The starting design is a nanobody that sits against the strands and adjoining loops of a SPOR domain-containing protein from Sphingomonadales, making contact mainly through CDR2. All structures and binding effects described here come from a prediction model, with none measured in a laboratory.

Target: MDITKIEVPRERNEPVSPPPTLAHPARHWVQVATGKDISALAFDWRRIARKADKLLDGKGPFTTPWVEANRLLAGPYDTASAARLVVNQLKENGIDSFTFTSDAGQEIAPLD

Starting nanobody: EVQLVESGGGLVQAGGSLRLSCVASGIDVSLNNMAWYRQPPGNERDWVATIFTRFPVYADSVKGRFTVSRDNAKNTLYLQMNSLEPEDTATYYCWDERDRIWGQGTLVTVSS

The two are predicted to dock like this:
Amino acid sequence: MDITKIEVPRERNEPVSPPPTLAHPARHWVQVATGKDISALAFDWRRIARKADKLLDGKGPFTTPWVEANRLLAGPYDTASAARLVVNQLKENGIDSFTFTSDAGQEIAPLD
Amino acid sequence: EVQLVESGGGLVQAGGSLRLSCVASGIDVSLNNMAWYRQPPGNERDWVATIFTRFPVYADSVKGRFTVSRDNAKNTLYLQMNSLEPEDTATYYCWDERDRIWGQGTLVTVSS
Repeated sequence: MDITKIEVPRERNEPVSPPPTLAHPARHWVQVATGKDISALAFDWRRIARKADKLLDGKGPFTTPWVEANRLLAGPYDTASAARLVVNQLKENGIDSFTFTSDAGQEIAPLD
Repeated sequence: EVQLVESGGGLVQAGGSLRLSCVASGIDVSLNNMAWYRQPPGNERDWVATIFTRFPVYADSVKGRFTVSRDNAKNTLYLQMNSLEPEDTATYYCWDERDRIWGQGTLVTVSS
């Protein structure tokens, strides 16, 4: 039996198939950059996170497509207010950002 | 009561230049994700450029020819369009993502 064909342990086995309609509710994020090149966004994240003095520890990086580019996101945060607080804290560290709320089920991928 | 007012459109010969302005009221352009879009005659509205904080991003079709900028003291976005081509003929719109507000648009016609 080729174990490499087992996709993820996530599947308990008997595929209790996950609910098919929505994987998750809308989520709240902080967008810290926008760019076309995913590898360049990875460098941007390291620079921004270092300047953020631990404000973004454990919160990213994530990306999602937007127009011809990608959003670079920190999160998720439990509420829009929590995301806005982070935006304000980042501004005190000289980092401009803004809140972004994803649609329920919207694919947002870890970067790396 | 957010308003965005574009101006600076007109008729120009191919190879020419124009500078568009978007004057905002009711918001602070430095604290919002602001963008330029355009709608060619008979077509959908296409993204042109975003100035997100300090790192402008451009559609491939205009990169190297167009420059987006802002003047925070005048609460105004600009789009400098150089080396215009007939394919740049469109109504150009300013966009405020936070409030989901469009301006009224300014028409640019590039003749050959």

Numbering is sequential along each chain rather than by an antibody scheme. In CDR2, binder F52 lies across target Q31, V32, A33, S97 and F98, with binder T53 against target D96 and binder T50 against target W66. Binder Y58 makes a backbone hydrogen bond to target K36. In the framework, binder W47 covers target V67 and E68, and binder D60 pairs with target K36. CDR1 places N33 on target F98, and CDR3 supplies a salt bridge from E97 to target R71. This design is the first incumbent, the best so far, from which each mutant is made and against which it is judged.

The first mutant combines P to I at position 56, V to L at position 57 and R to E at position 100. Predicted affinity falls sharply. Of these binder residues, only V57 has steady contacts, with target T34 and K36. The mutant cannot be placed reliably, and no single mutation can be blamed.

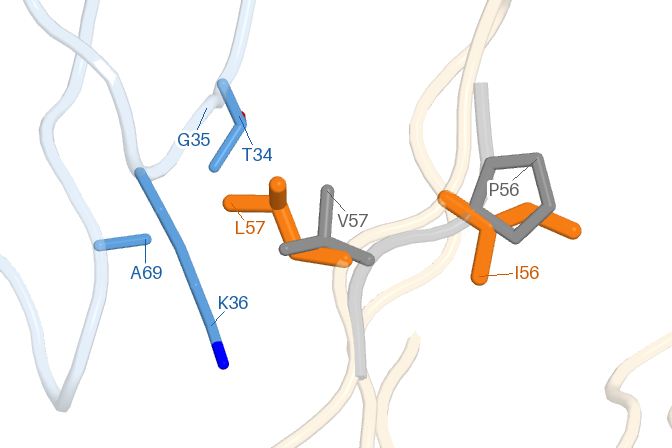
P to I at position 56 and V to L at position 57, overlaid on the incumbent's pose, with old side chains gray, new ones orange and target T34, G35, K36 and A69 blue. Here and below, any dashes link polar atoms that lie close in one sampled model; the text counts only contacts that most of the models share.

T to K at position 53 is predicted to weaken binding greatly. Threonine rests on target D96, so lysine might seem a natural partner, yet no dependable pose emerges. A nearby opposite charge is evidently not enough in this design.

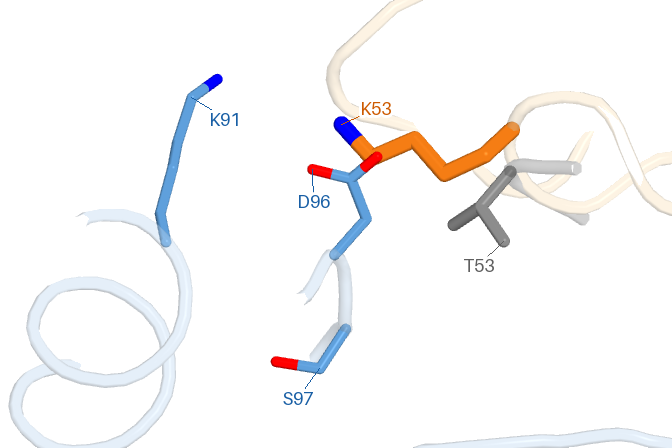
T to K at position 53, overlaid on the incumbent's pose beside target K91, D96 and S97.

With T to R at position 53, the nanobody is predicted to bind far worse. Its placement is again uncertain, suggesting that CDR2, as it stands, cannot easily fit a long cationic side chain beside target D96.

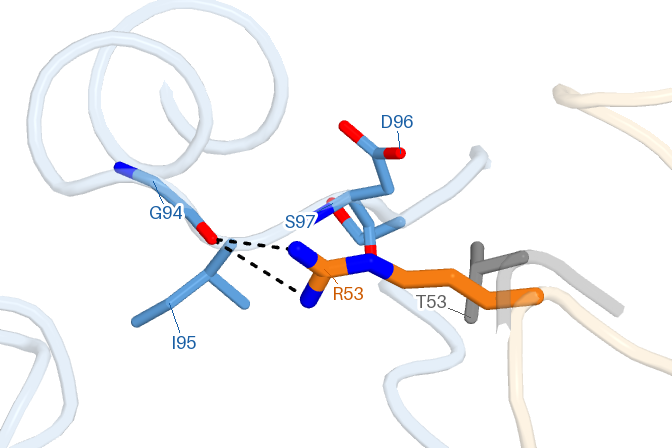
T to R at position 53, with target G94, I95, D96 and S97.

T to I at position 50 is expected to reduce affinity severely. Threonine lies against target W66, and the isoleucine mutant has no clear binding mode. Although an indole generally welcomes hydrophobic neighbors, this spot may need the smaller side chain or its hydroxyl.

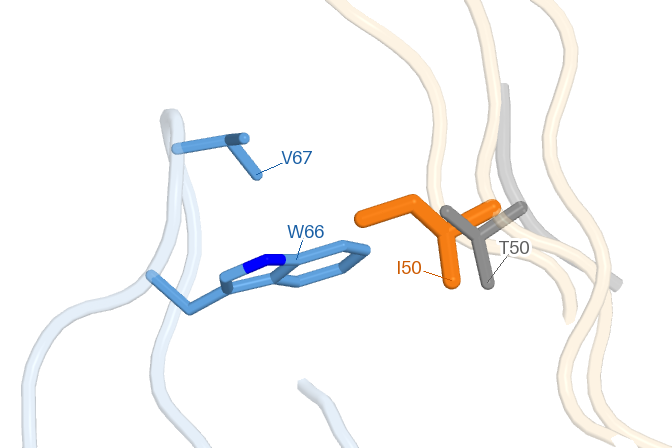
T to I at position 50, overlaid on the incumbent's pose beside target W66 and V67.

For A to M at position 59, predicted affinity falls steeply. This CDR2 alanine only grazes target K36 and E68, and methionine leaves the pose unresolved. Light contact need not mean spare room.

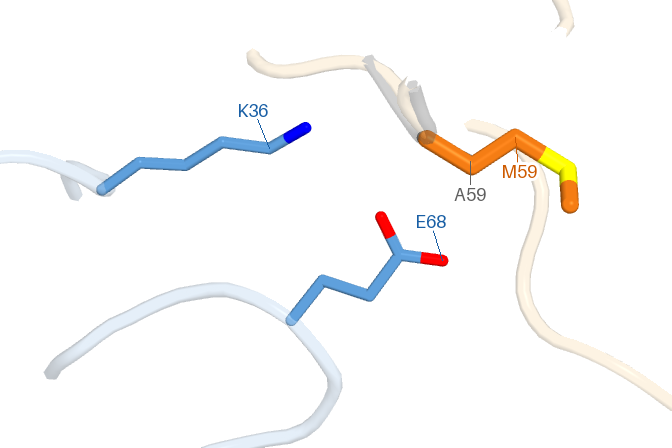
A to M at position 59, overlaid on the incumbent's pose near target K36 and E68.

P to I at position 56 and V to L at position 57, now with R to Q at position 100, are predicted to weaken binding greatly. No reliable arrangement replaces valine's contacts with target T34 and K36. Since neutral glutamine fares like glutamate, an added negative charge is unlikely to be the whole explanation for the earlier result.

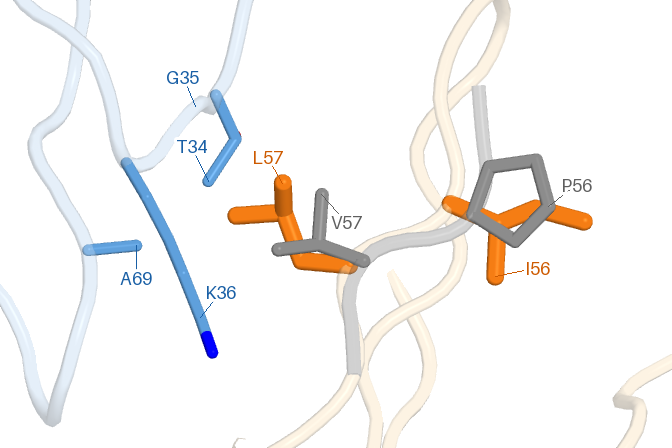
P to I at position 56 and V to L at position 57, overlaid on the incumbent's pose near target T34, G35, K36 and A69.

E to Y at position 97 is expected to reduce affinity sharply. Tyrosine cannot reproduce glutamate's salt bridge to target R71, which may be why the complex becomes ill-defined.

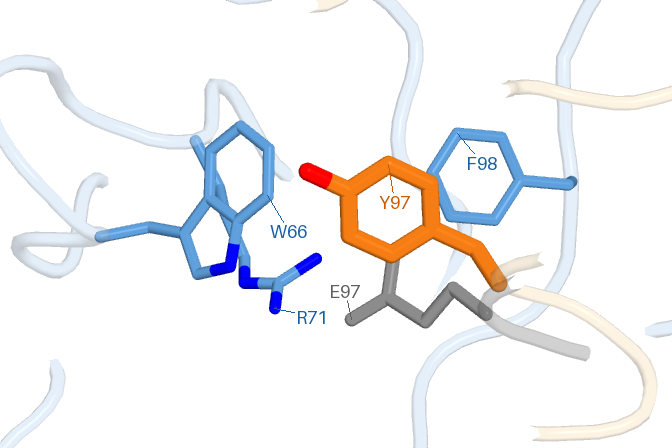
E to Y at position 97, overlaid on the incumbent's pose among target W66, R71 and F98.

The mutant carrying A to Y at position 59 is predicted to bind much worse. Like methionine, tyrosine yields no trustworthy pose, reinforcing the inference that bulk is unwelcome beside target K36 and E68.

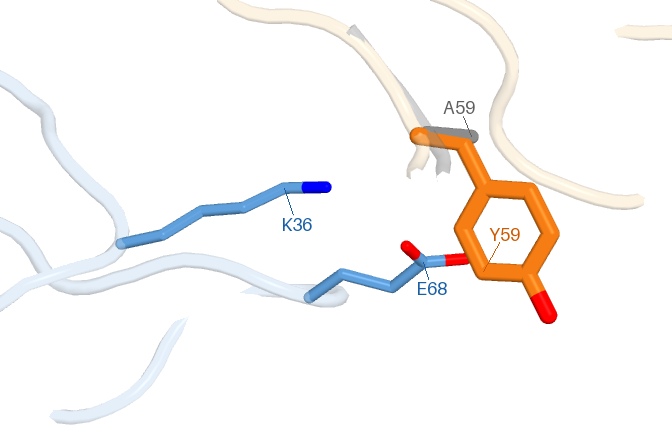
A to Y at position 59, overlaid on the incumbent's pose near target K36 and E68.

With E to D at position 97, predicted affinity rises, and this mutant becomes the incumbent. Both acids form the salt bridge to target R71, so the contacts alone do not explain the gain. Aspartate, a methylene shorter, may hold its carboxylate in place with less flexibility.

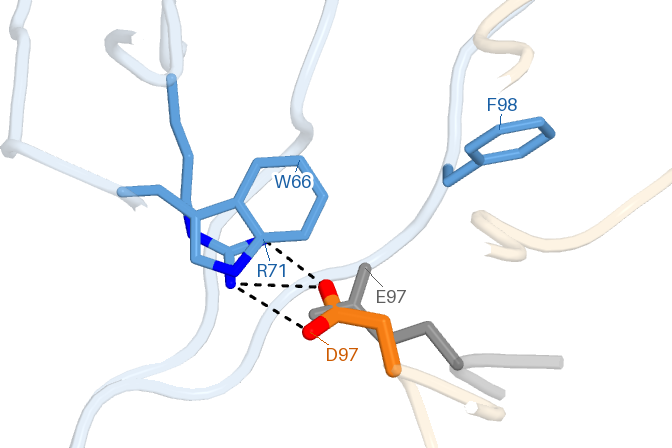
E to D at position 97, with target W66, R71 and F98.

L to T at position 31 is expected to enhance affinity, and it is carried forward with binder D97. In CDR1, leucine only brushes target K91 and F98, whereas threonine settles against target D96. A small polar side chain plausibly suits that acidic loop residue better.

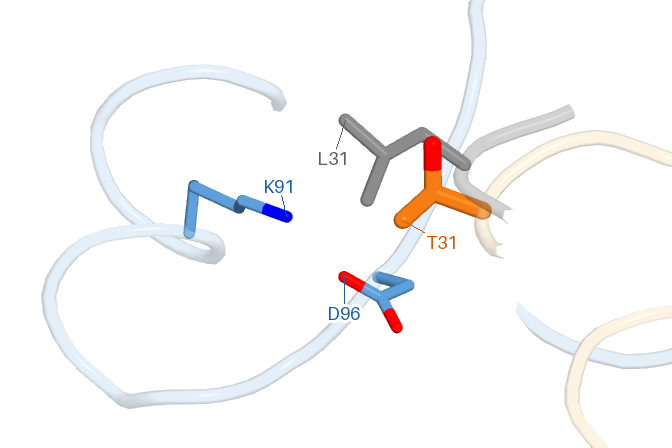
L to T at position 31 near target K91 and D96, with the old binder overlaid on the new pose.

On its own, P to I at position 56 is predicted to weaken binding greatly. Neither residue contacts the target steadily. Elsewhere, binder F52, T53 and F55 actually gain contacts with target S97, D96 and A33, respectively, which leaves the loss unexplained. Proline may matter for the shape of CDR2.

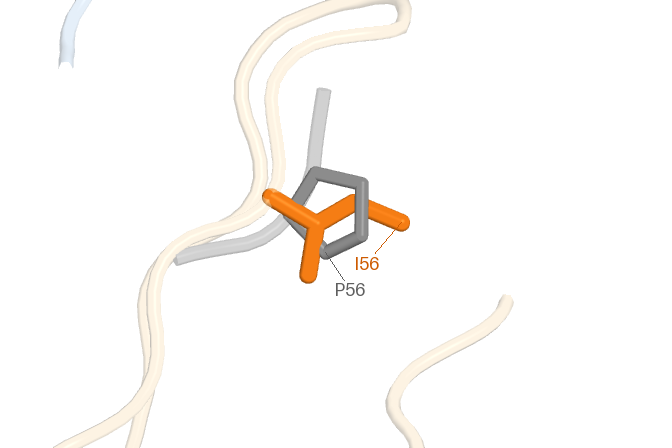
P to I at position 56, with the old binder overlaid on the new pose and no target residue close enough to draw.

The next mutant combines F to W at position 52, T to K at position 53 and F to T at position 55. It is predicted to bind better and becomes the incumbent. Tryptophan keeps phenylalanine's contacts with target Q31, V32, A33 and F98, trading target T34 and D96 for S97. Threonine 53 has only a glancing contact with target D96 in the preceding incumbent, while lysine lies against it and hydrogen-bonds to the backbones of target V32 and D96. Position 55 has no steady contact either way, and binder R100 comes near the like-charged target R71.

Lysine alone fares badly in the starting design, so its effect seems to depend on its surroundings, including perhaps the earlier mutations. None of the three changes can take individual credit.

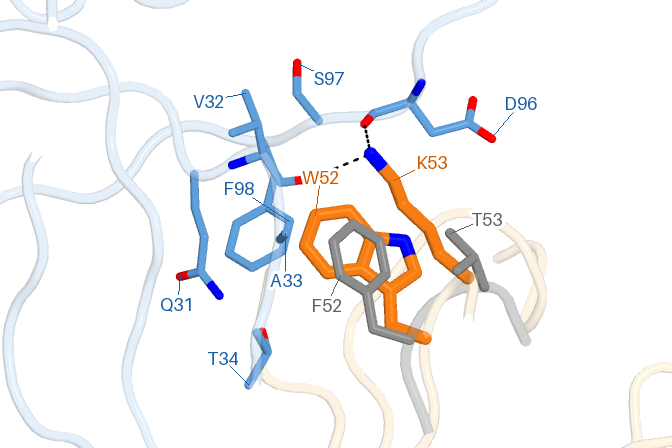
F to W at position 52 and T to K at position 53 near target Q31, V32, A33, D96 and F98, with the old binder overlaid on the new pose.

Together, N to W at position 32, A to D at position 59 and R to M at position 98 are expected to reduce affinity severely. In the incumbent, binder N32 skims target F98, binder R98 rests on it, and binder A59 is near target K36 and E68. The mutant has no settled pose. Repulsion from target E68 and disturbed packing around target F98 are both possible causes.

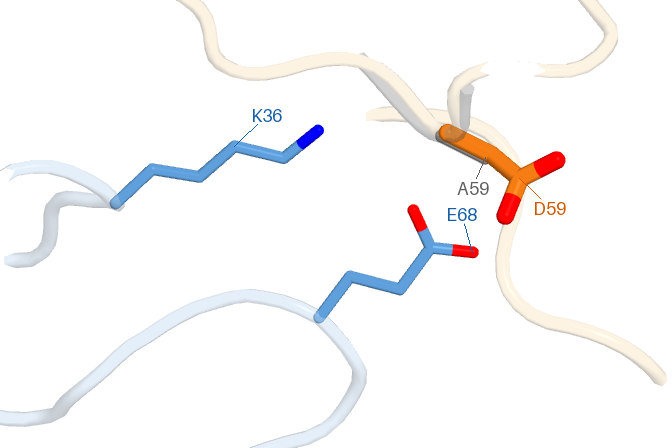
A to D at position 59, overlaid on the incumbent's pose near target K36 and E68.

After D to W at position 97, predicted affinity falls sharply. The acid that pairs with target R71 is gone and the placement is uncertain. As with tyrosine, an aromatic ring seems a poor substitute for the charge.

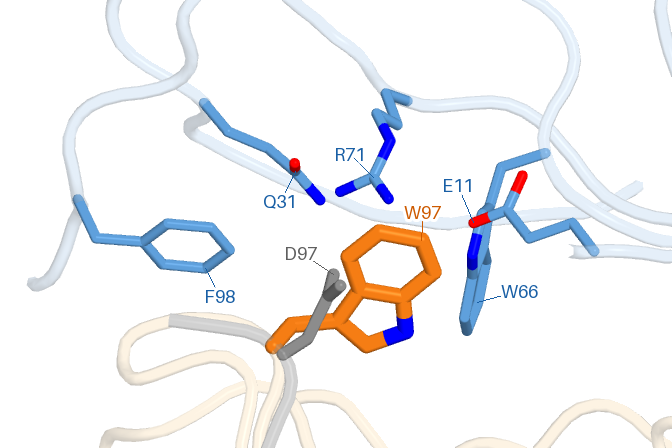
D to W at position 97, overlaid on the incumbent's pose among target E11, Q31, W66, R71 and F98.

With D to V at position 97, R to G at position 98 and I to L at position 101, the nanobody is predicted to bind far worse. It loses the side chains that engage target R71 and F98 and cannot be positioned reliably. Binder I101 has no steady contact, so the first two mutations are likelier causes, though neither is isolated.

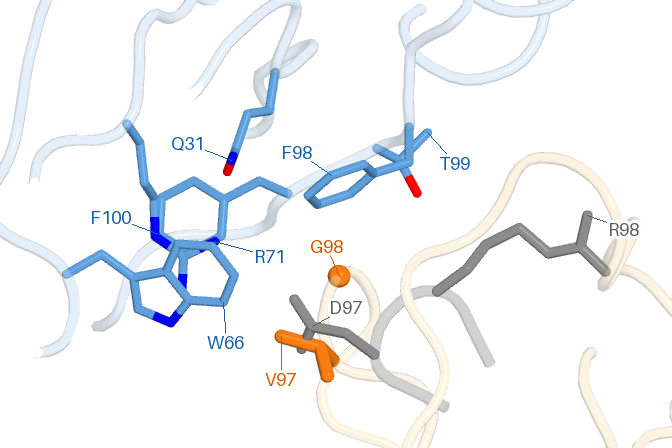
D to V at position 97 and R to G at position 98, with target Q31, W66, R71, F98, T99 and F100.

N to D at position 32 is predicted to weaken binding greatly. Asparagine's faint contact with target F98 disappears, and binder R100 no longer sits near target R71. These small shifts do not account for so large an effect.

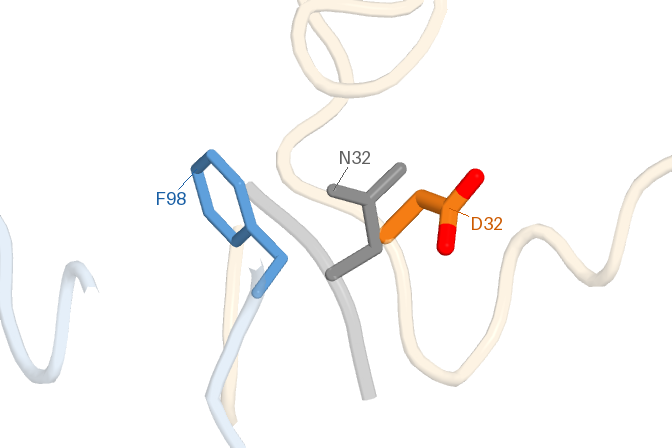
N to D at position 32, with target F98.

Combining N to S at position 32, W to F at position 52 and D to E at position 97 is expected to reduce affinity sharply. Serine makes no steady contact. Phenylalanine keeps target A33 and F98 and picks up D96, but gives up Q31, V32 and S97. Glutamate retains the bridge to target R71 and also meets target F98, while binder T31 loses target D96. Poorer coverage of the target's strands may contribute, but the mutations cannot be separated.

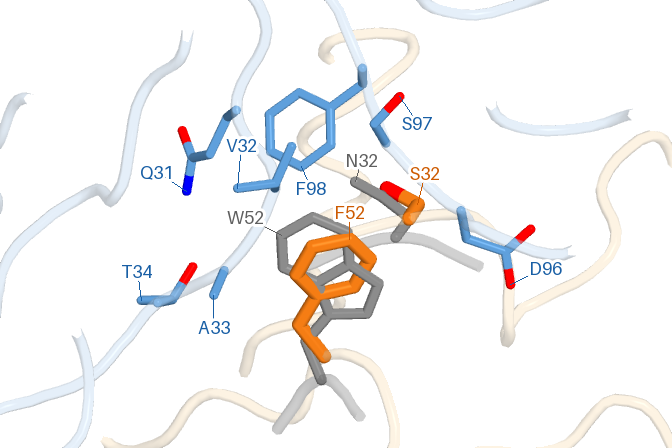
W to F at position 52 and N to S at position 32, with target Q31, V32, A33, D96 and F98.

The best design overall carries L to T at position 31, F to W at position 52, T to K at position 53, F to T at position 55 and E to D at position 97. It is predicted to bind far better than the starting nanobody, with a confidently modelled interface.

Final nanobody: EVQLVESGGGLVQAGGSLRLSCVASGIDVSTNNMAWYRQPPGNERDWVATIWKRTPVYADSVKGRFTVSRDNAKNTLYLQMNSLEPEDTATYYCWDDRDRIWGQGTLVTVSS

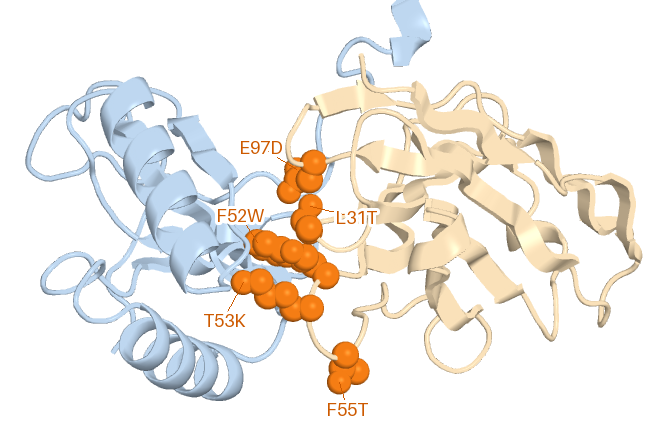
The whole final complex, with the target pale blue, the binder pale orange and side chains that differ from the start as orange spheres.

The predictions favor an acid at binder position 97, preferably aspartate, for target R71, and a small polar threonine at position 31 against target D96. They favor binder W52, K53 and T55 as a set, with the broad ring covering the target's strands and lysine reaching its backbone. Around these, binder N33 and R98 cover target F98, binder Y37, W47 and T50 meet the patch at target W66 and V67, and binder V57, Y58 and D60 hold target K36, while binder R54 pairs with target D44.

They also favor keeping binder N32, T50, P56 and A59. The changes to avoid are extra bulk at positions 50 and 59, loss of the acid at 97, replacement of the proline at 56 despite its lack of contacts, and a long cationic side chain at 53 without the accompanying mutations.